How does an antibody grip a surface where aromatic and aliphatic side chains lie among charged ones, spread over strands, a helix and loops? Burying nonpolar groups is favorable, but any polar group buried with them gives up water and needs a new partner. This is the problem posed by the site on UPF0250 protein DKW60_18310, from Pseudomonadota.

Target sequence: MSEEQESLIDFPCDFMIKAMGKTDSDFHQNVVEIGHRHDPKFDVTRIVARESKNGTYTSLSVTVYAESKPHLDKIYQDLFDNEHVLWAL

The binder is an antibody Fv with a heavy chain (HC) and a light chain (LC).

Starting design: VH: EVQLVESGPALVKPTQTLTLTCSFSGFSLSTSDYVVSWIRQPPGKALEWLALIYSSGSPSYITYSSSLKTRLTISKDTSKSQVVLTMTNMDPVDTATYYCARIDESDDIITFEFELWGRGTLVTVSS VL: QPVLTQPPSASGTPGQRVTISCSGSSSVASLKNVSWYQQVPGTAPKLLIYGSSKRPSGVPDRFSGSKSATSASLAISGLQSEDEADYYCAARDSNNPLGTVFGGGTKLTVL

Backbone model:
Amino acid sequence: MSEEQESLIDFPCDFMIKAMGKTDSDFHQNVVEIGHRHDPKFDVTRIVARESKNGTYTSLSVTVYAESKPHLDKIYQDLFDNEHVLWAL
Amino acid sequence: EVQLVESGPALVKPTQTLTLTCSFSGFSLSTSDYVVSWIRQPPGKALEWLALIYSSGSPSYITYSSSLKTRLTISKDTSKSQVVLTMTNMDPVDTATYYCARIDESDDIITFEFELWGRGTLVTVSS
Amino acid sequence: QPVLTQPPSASGTPGQRVTISCSGSSSVASLKNVSWYQQVPGTAPKLLIYGSSKRPSGVPDRFSGSKSATSASLAISGLQSEDEADYYCAARDSNNPLGTVFGGGTKLTVL
């Protein structure tokens, strides 16, 4: 299969990724670092945080400027490889 | 109540293309984020994940099983609240019950697993 | 290729405790989030455990999950005849973001 397989995304685009981690951890900072790694103009205005009902977990809605499917795949891979990111979607 | 229903042909001849539709009731893809996957199960055998589409409003992230990716296409029609799977070059070994399943993205963010499943549709591939 | 390995069968008598193992290959070395599904013959799978140890609403507390770095376990205490089913573990594919790997399944028989 080629890398040009059909995609429903018109790149480049802003894409929202959801990630989850423990509130009392380096989760938020690690996601910020991943955002900066992949988008030089990334800043904290691209992140919206929400806590779970009891505050144990934090969900981050992270908007990244994705240039291609492989670029977005690398962002997801970095999130999944991070020990403080429990889940990403 | 949100429900998923698979539809498509019960019988397909070898080499034909299978098209399956997952229809949502009680919820709309155009107004909510969704993660939908297709999973199949040959009779008497294990579950096998096929494909996923994550839609957040307009753009969608798609990924496929690595062993089947050259044969699979997943798409959505948000106006009809449908997700569609196409699988080319069907073979008798592809006989299976095909399920669509949704990851529940409720306000509680700690449940990112297939919580909602359709009843499945049996597809038999035979001459 | 990521693989999740389960014993093909397990058995117990009513009231007993049964465990079902799930072990990952090297490409699933970090079992961050393991889920378990119950499938009664003739029905669709049902989510039983998520996040390795958490239960969705409506799942009895006699079902429990645990994990280590490379393995996970489903325990069923107070075994009942209706627990006779196929059980599947699942985890994310470390090489395919958002992809899912299912174990081969375990047929549980209640004697």

Numbering is sequential along each chain, and residues without an HC or LC label belong to the target. Each step edits the template, the best design so far. However plausible they look, all structures and binding effects here are computed, not measured.

## Step 1: LC 92

Q: What does LC R92V do in CDR-L3?

A: Predicted affinity decreases sharply. In the template, LC R92 lies against W87 on a target strand. The variant has no reliable pose, so its contacts cannot be read. Short, branched valine may lack the reach and polar tip that arginine supplies.

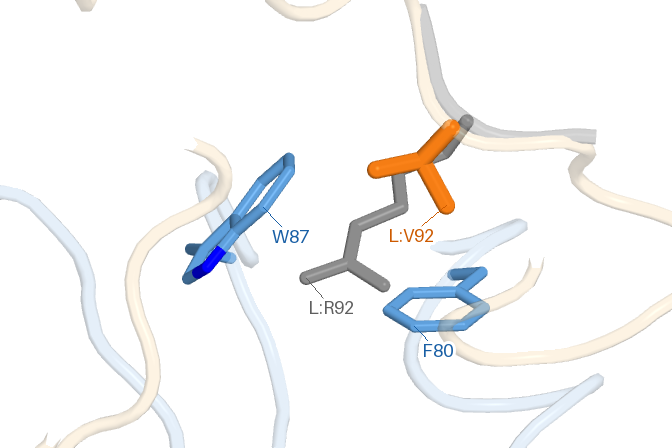
LC R92V overlaid on the earlier pose near F80 and W87, with the old side chain gray, the new one orange and target residues blue. Here and below, any dashes link polar atoms that lie close in one sampled model; the description keeps to bonds found in a majority of the models.

## Step 2: HC 109 and 112

Q: How does HC I109P/F112H fare in CDR-H3?

A: The pair is predicted to be severely damaging. HC I109 originally rests on M20, Y57 and S59, and HC F112 on W87 and L89. No dependable pose emerges afterwards. Proline constrains the backbone and histidine is more polar than phenylalanine, so either could be responsible.

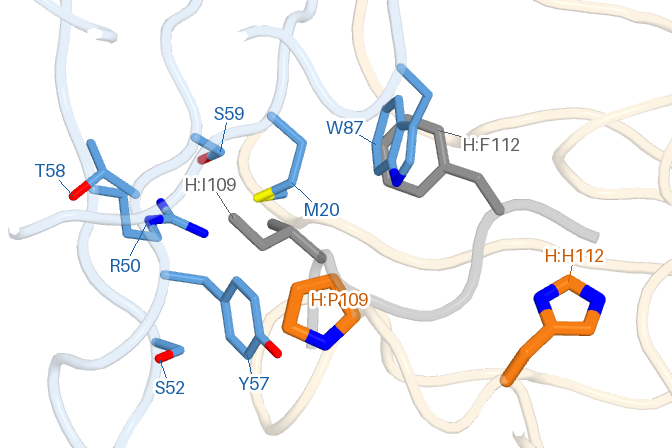
HC I109P/F112H with target residues including M20, Y57 and W87.

## Step 3: LC 92

Q: What follows from LC R92Y?

A: The predicted effect is negative. Tyrosine meets W87, as arginine does, but the binder adopts a different pose. Touching that ring is apparently not enough, and a rigid aromatic group may be a poor substitute for a flexible, charged chain.

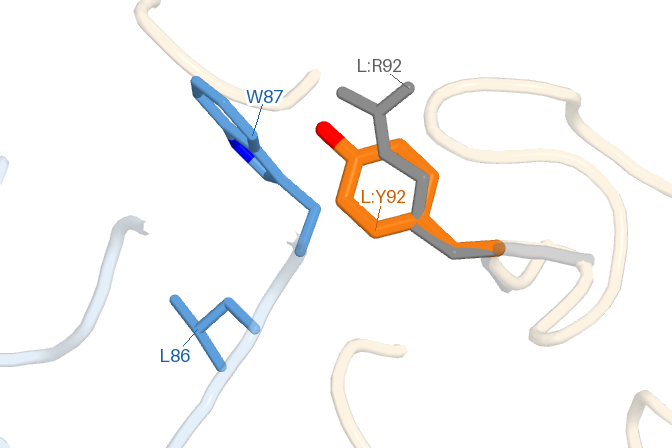
LC R92Y near L86 and W87, with the old binder overlaid on the new pose.

## Step 4: HC 106

Q: What happens with HC S106G in CDR-H3?

A: Predicted affinity is essentially unchanged. Serine has no consistent target contact, and glycine only grazes R50. Elsewhere, HC F112 picks up M20 while the HC I62 backbone loses its hydrogen bond to K69. The serine side chain seems dispensable, but the template stays as it is.

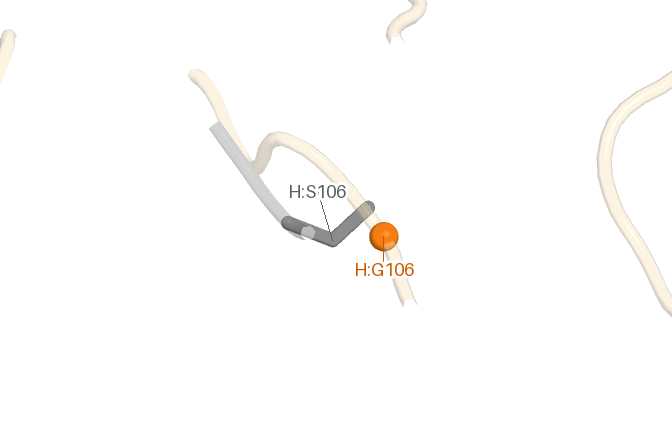
HC S106G, with no target residue close enough to be drawn.

## Step 5: HC 54 and 112

Q: What is the result of HC Y54D/F112L?

A: Predicted affinity decreases steeply. HC Y54, in CDR-H2, normally covers F15 and L89 and hydrogen-bonds to the M16 backbone, while HC F112 lies on W87 and L89. The variant cannot be placed with confidence. Putting a charge against nonpolar strand residues is plausibly costly, but two aromatic rings disappear together and their shares cannot be separated.

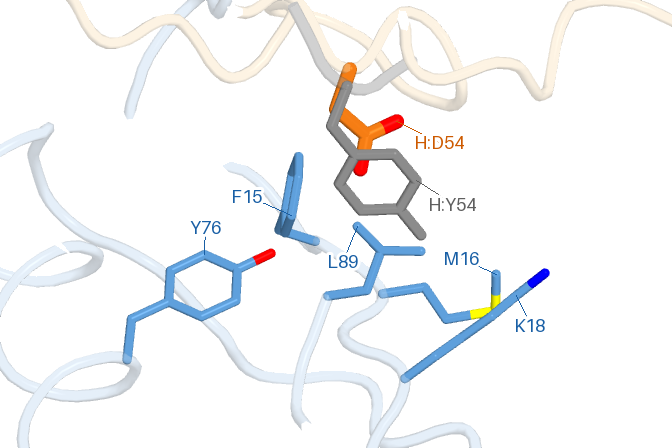
HC Y54D overlaid on the earlier pose near F15, M16 and L89.

## Step 6: HC 59

Q: What does HC P59L do in CDR-H2?

A: Predicted affinity increases, and this variant becomes the template. Proline contacts I9 and F15; leucine keeps both and adds C13. The extra nonpolar contact may help, but so may freeing the loop from proline's backbone constraint. This comparison cannot distinguish the two.

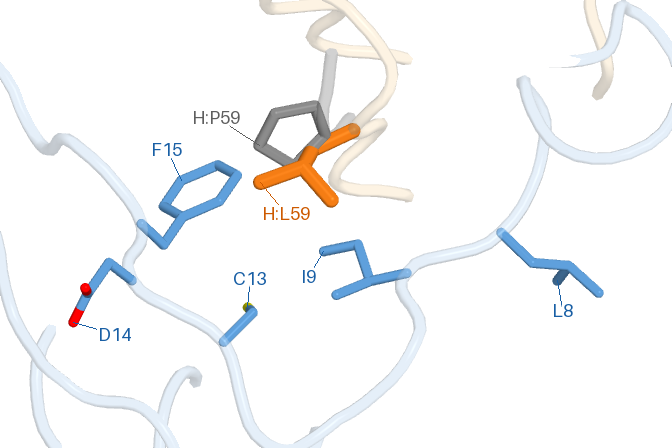
HC P59L with target residues including I9, C13 and F15.

## Step 7: LC 33

Q: How does LC N33Q fare in CDR-L1?

A: It is predicted to be advantageous and is carried forward. Asparagine hydrogen-bonds to the L86 backbone and leans on W87, whereas the longer glutamine only brushes M20, L86 and W87. Those local contacts do not explain the gain. It may be indirect, since HC E105 gains a salt bridge with R50 and LC K32 settles against F80.

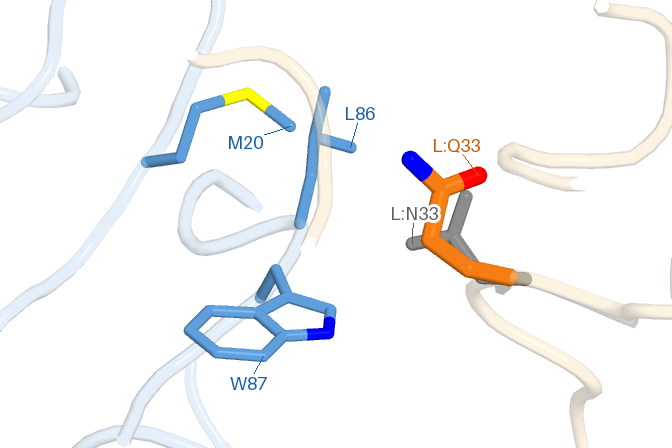
LC N33Q beside M20, L86 and W87.

## Step 8: HC 61 and LC 33

Q: What comes of HC Y61L/LC Q33R?

A: The predicted effect is strongly negative. HC Y61, in CDR-H2, nestles against F15 and the helix residues K69, L72 and Y76, and hydrogen-bonds to D73. Leucine keeps that packing and adds I9, but cannot make the bond. LC R33 contacts L86 and W87 more firmly than glutamine and bonds to the L86 backbone.

The pose also shifts, and the salt bridge from HC E105 to R50 is lost. The missing tyrosine hydroxyl is one suspect, though neither edit is tested alone.

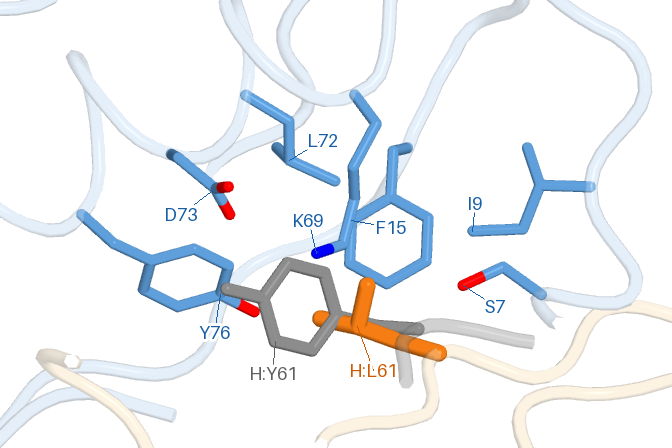
HC Y61L with target residues including F15, K69, L72, D73 and Y76.

## Step 9: HC 61

Q: What is the effect of HC Y61W?

A: Tryptophan is predicted to be highly damaging. No trustworthy pose remains to compare with tyrosine's fit between F15 and the helix. The larger ring system may crowd this space, and it has no hydroxyl to offer D73. Aromatic character alone seems insufficient.

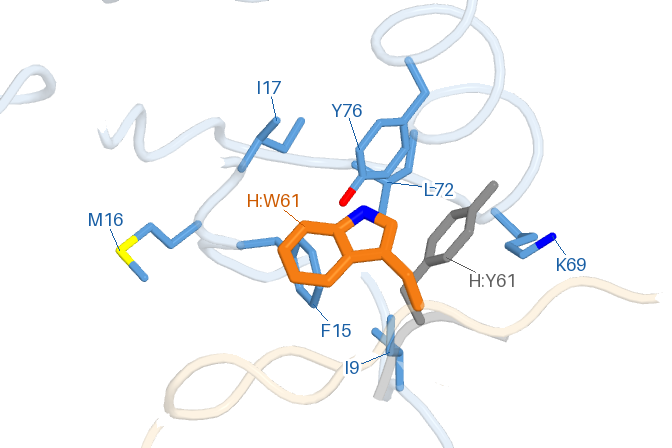
HC Y61W overlaid on the earlier pose near F15, K69, L72 and Y76.

## Step 10: LC 92

Q: How does LC R92L turn out?

A: There is a large decrease in predicted affinity. In this template, LC R92 rests on F80 and hydrogen-bonds to the A88 backbone. Leucine contacts F80 and W87 but cannot supply that bond. HC Y54 also loses its bond to M16, and HC E105 its salt bridge to R50. Together with valine and tyrosine, this suggests that the position needs arginine's combination of length and hydrogen-bond donors.

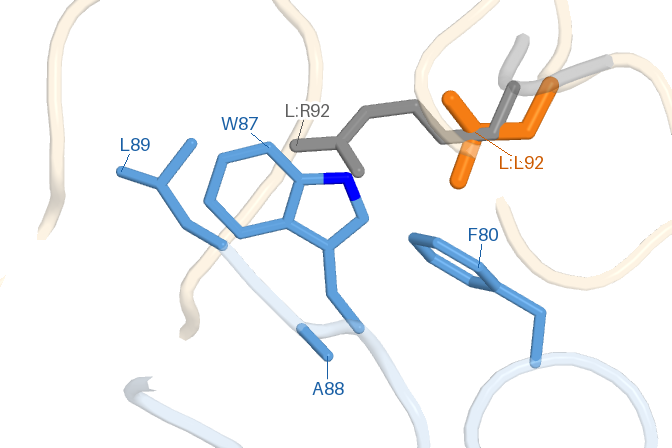
LC R92L beside F80, W87, A88 and L89.

## Step 11: HC 59

Q: What happens with HC L59W?

A: Predicted affinity decreases. Leucine reaches I9, C13 and F15, while tryptophan retains only F15. A bigger side chain thus makes fewer contacts, probably because the broad ring cannot settle into the space beside the target loop.

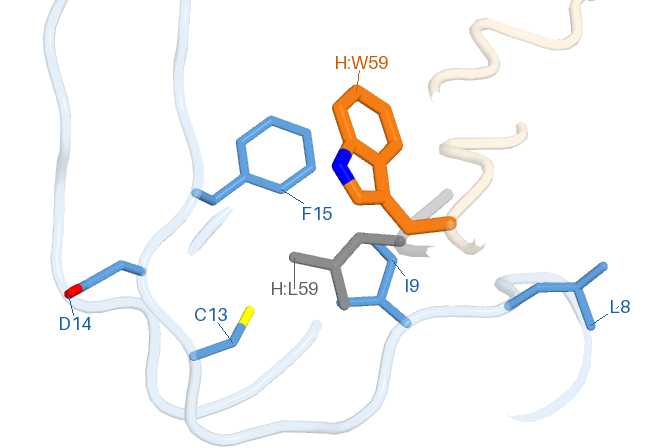
HC L59W with target residues including I9, C13 and F15.

## Step 12: LC 98

Q: What does LC L98I do in CDR-L3?

A: The edit is predicted to be tolerated, with no clear gain, so the template keeps leucine. Both isomers sit against Y76 on the helix and L89 on a strand. Elsewhere, LC K54 gains a hydrogen bond to Y57 and HC E105 loses its salt bridge to R50. Nonpolar bulk seems to matter more here than the position of the branch.

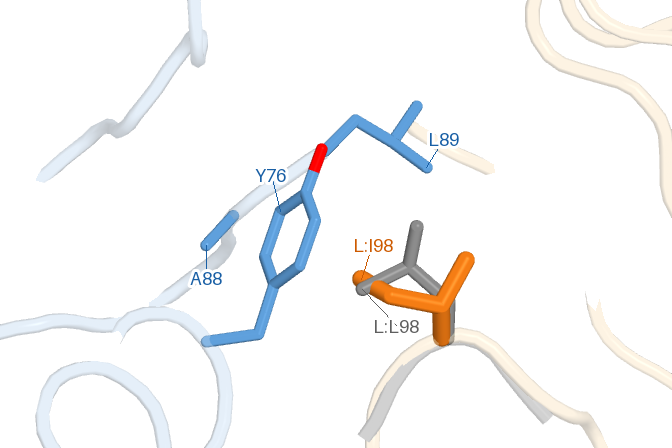
LC L98I beside Y76, A88 and L89.

## Step 13: HC 59 and 60

Q: What follows from HC L59S/S60T?

A: Together they are predicted to be damaging. Serine at HC 59 keeps leucine's contacts with C13 and F15, loses I9, and adds a hydrogen bond to the D14 backbone. At HC 60, serine skims S7, I9 and F15, and threonine skims only F15. The new bond may not repay the cost of removing water from a hydroxyl, but the threonine could equally be at fault.

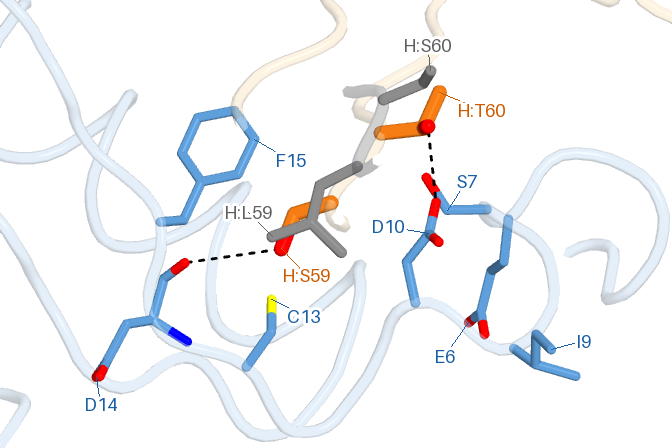
HC L59S/S60T with target residues including I9, C13, D14 and F15.

## Step 14: HC 33 and 56

Q: How does HC D33E/S56P fare, in CDR-H1 and CDR-H2?

A: The predicted effect is positive, and both edits enter the template. HC D33 makes only glancing contact with M16 and K18 at this stage, whereas glutamate, one carbon longer, forms a salt bridge with K18. HC S56 has no lasting contact, but proline lies against F15 and M16 and may also stiffen its loop. Either edit, or both, could account for the gain.

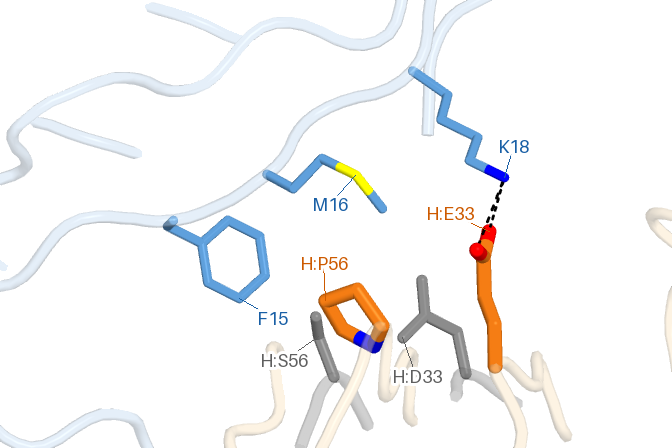
HC D33E/S56P beside F15, M16 and K18.

## Step 15: HC 107

Q: What is the result of HC D107E in CDR-H3?

A: The predicted effect is neutral, and the edit is not kept. Neither acid engages the target consistently, although HC I110 loses its contact with M20. Lengthening an acidic side chain probably achieves little unless it then reaches a partner.

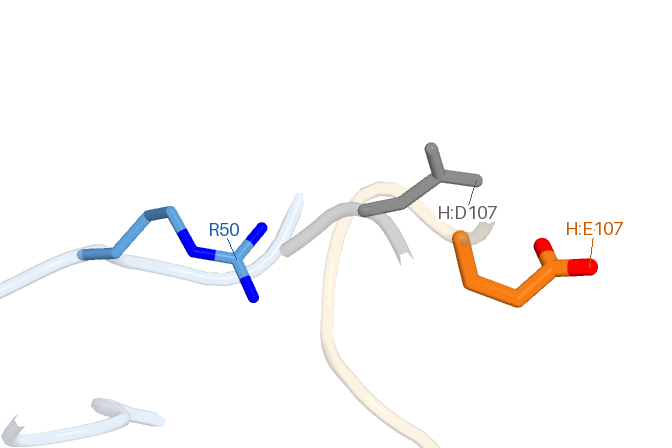
HC D107E near R50.

## Step 16: LC 98

Q: What comes of LC L98N?

A: This edit decreases predicted affinity. Leucine spans Y76 and L89, while asparagine holds only Y76, and HC I110 also slips off M20. Since isoleucine is tolerated, the likely problem is placing a polar amide between two largely nonpolar side chains.

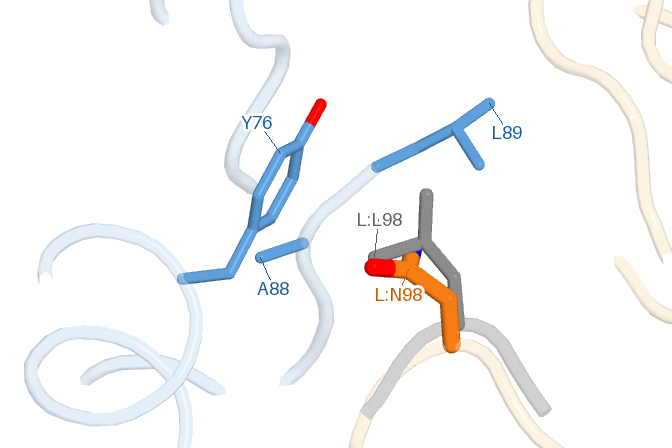
LC L98N beside Y76, A88 and L89.

## Step 17: HC 61

Q: What does HC Y61N do?

A: Its predicted effect is negative. Asparagine contacts I9 and F15 and hydrogen-bonds to K69, but gives up tyrosine's packing on L72 and Y76 and its bond to D73. HC D108 also loses a bond to the K53 backbone. Tyrosine appears to suit this spot because it both fills the space and reaches D73.

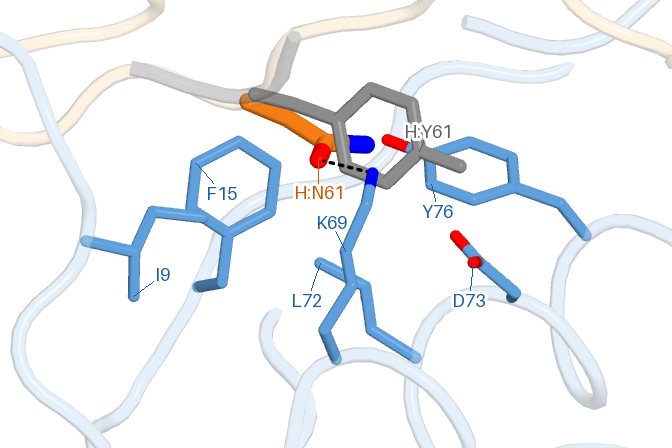
HC Y61N with target residues including F15, K69, L72, D73 and Y76.

## Step 18: HC 59

Q: How does HC L59G turn out?

A: Predicted affinity holds about level, and the template keeps leucine. Here leucine contacts I9 and C13, while glycine makes only faint contact with L8, I9 and F15. That losing the whole side chain matters so little suggests that the earlier gain owed something to removing proline, although the template has changed since then.

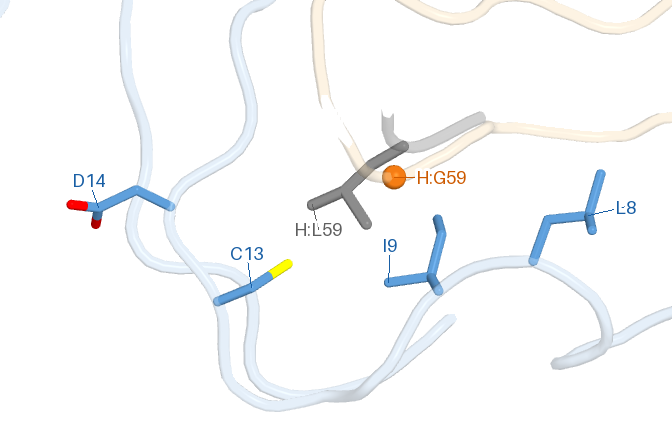
HC L59G beside L8, I9, C13 and D14.

## What the target asks for

The best design overall is the template from step 14, carrying HC D33E/S56P/P59L and LC N33Q. Its predicted affinity is far higher than that of the starting design, and its interface is modelled with confidence.

Final design: VH: EVQLVESGPALVKPTQTLTLTCSFSGFSLSTSEYVVSWIRQPPGKALEWLALIYSPGSLSYITYSSSLKTRLTISKDTSKSQVVLTMTNMDPVDTATYYCARIDESDDIITFEFELWGRGTLVTVSS VL: QPVLTQPPSASGTPGQRVTISCSGSSSVASLKQVSWYQQVPGTAPKLLIYGSSKRPSGVPDRFSGSKSATSASLAISGLQSEDEADYYCAARDSNNPLGTVFGGGTKLTVL

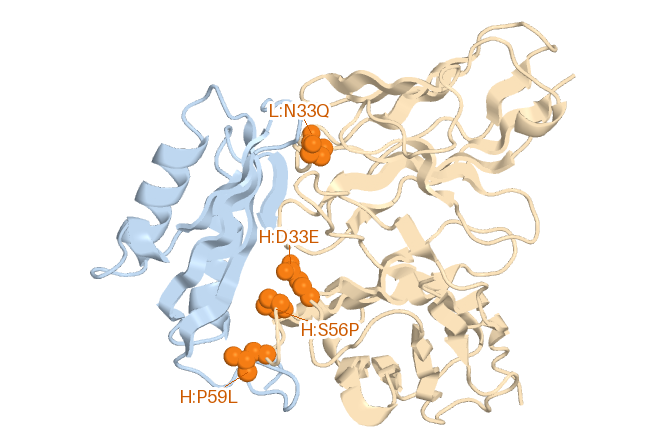
The whole final complex, with the target pale blue, the binder pale orange and side chains that differ from the start as orange spheres.

The predictions favor side chains that combine packing with a well-placed hydrogen bond. The clearest cases are tyrosine at HC 61, lying between F15 and the helix and bonding to D73, and arginine at LC 92, lying on F80 and bonding to the A88 backbone. HC Y54 plays a similar part at F15, L89 and M16, and HC F112 covers W87, though these two were changed only in paired edits.

Around that core, the predictions favor leucine or isoleucine at LC 98 for Y76 and L89, and glutamine over asparagine at LC 33. Glutamate at HC 33 and proline at HC 56 are favored as a pair. In the final model, HC E33 and HC E105 offer negative charge to K18, with HC E105 also reaching R50. HC 59 accepts leucine or glycine, and HC 106 and HC 107 seem indifferent to the modest edits tried.

The predictions argue against tryptophan at HC 59 or HC 61, a small amide at HC 61 or LC 98, and trading LC R92 for a hydrophobic residue. On this target, extra bulk or a new hydrogen bond is not expected to help if it displaces a side chain that already fits.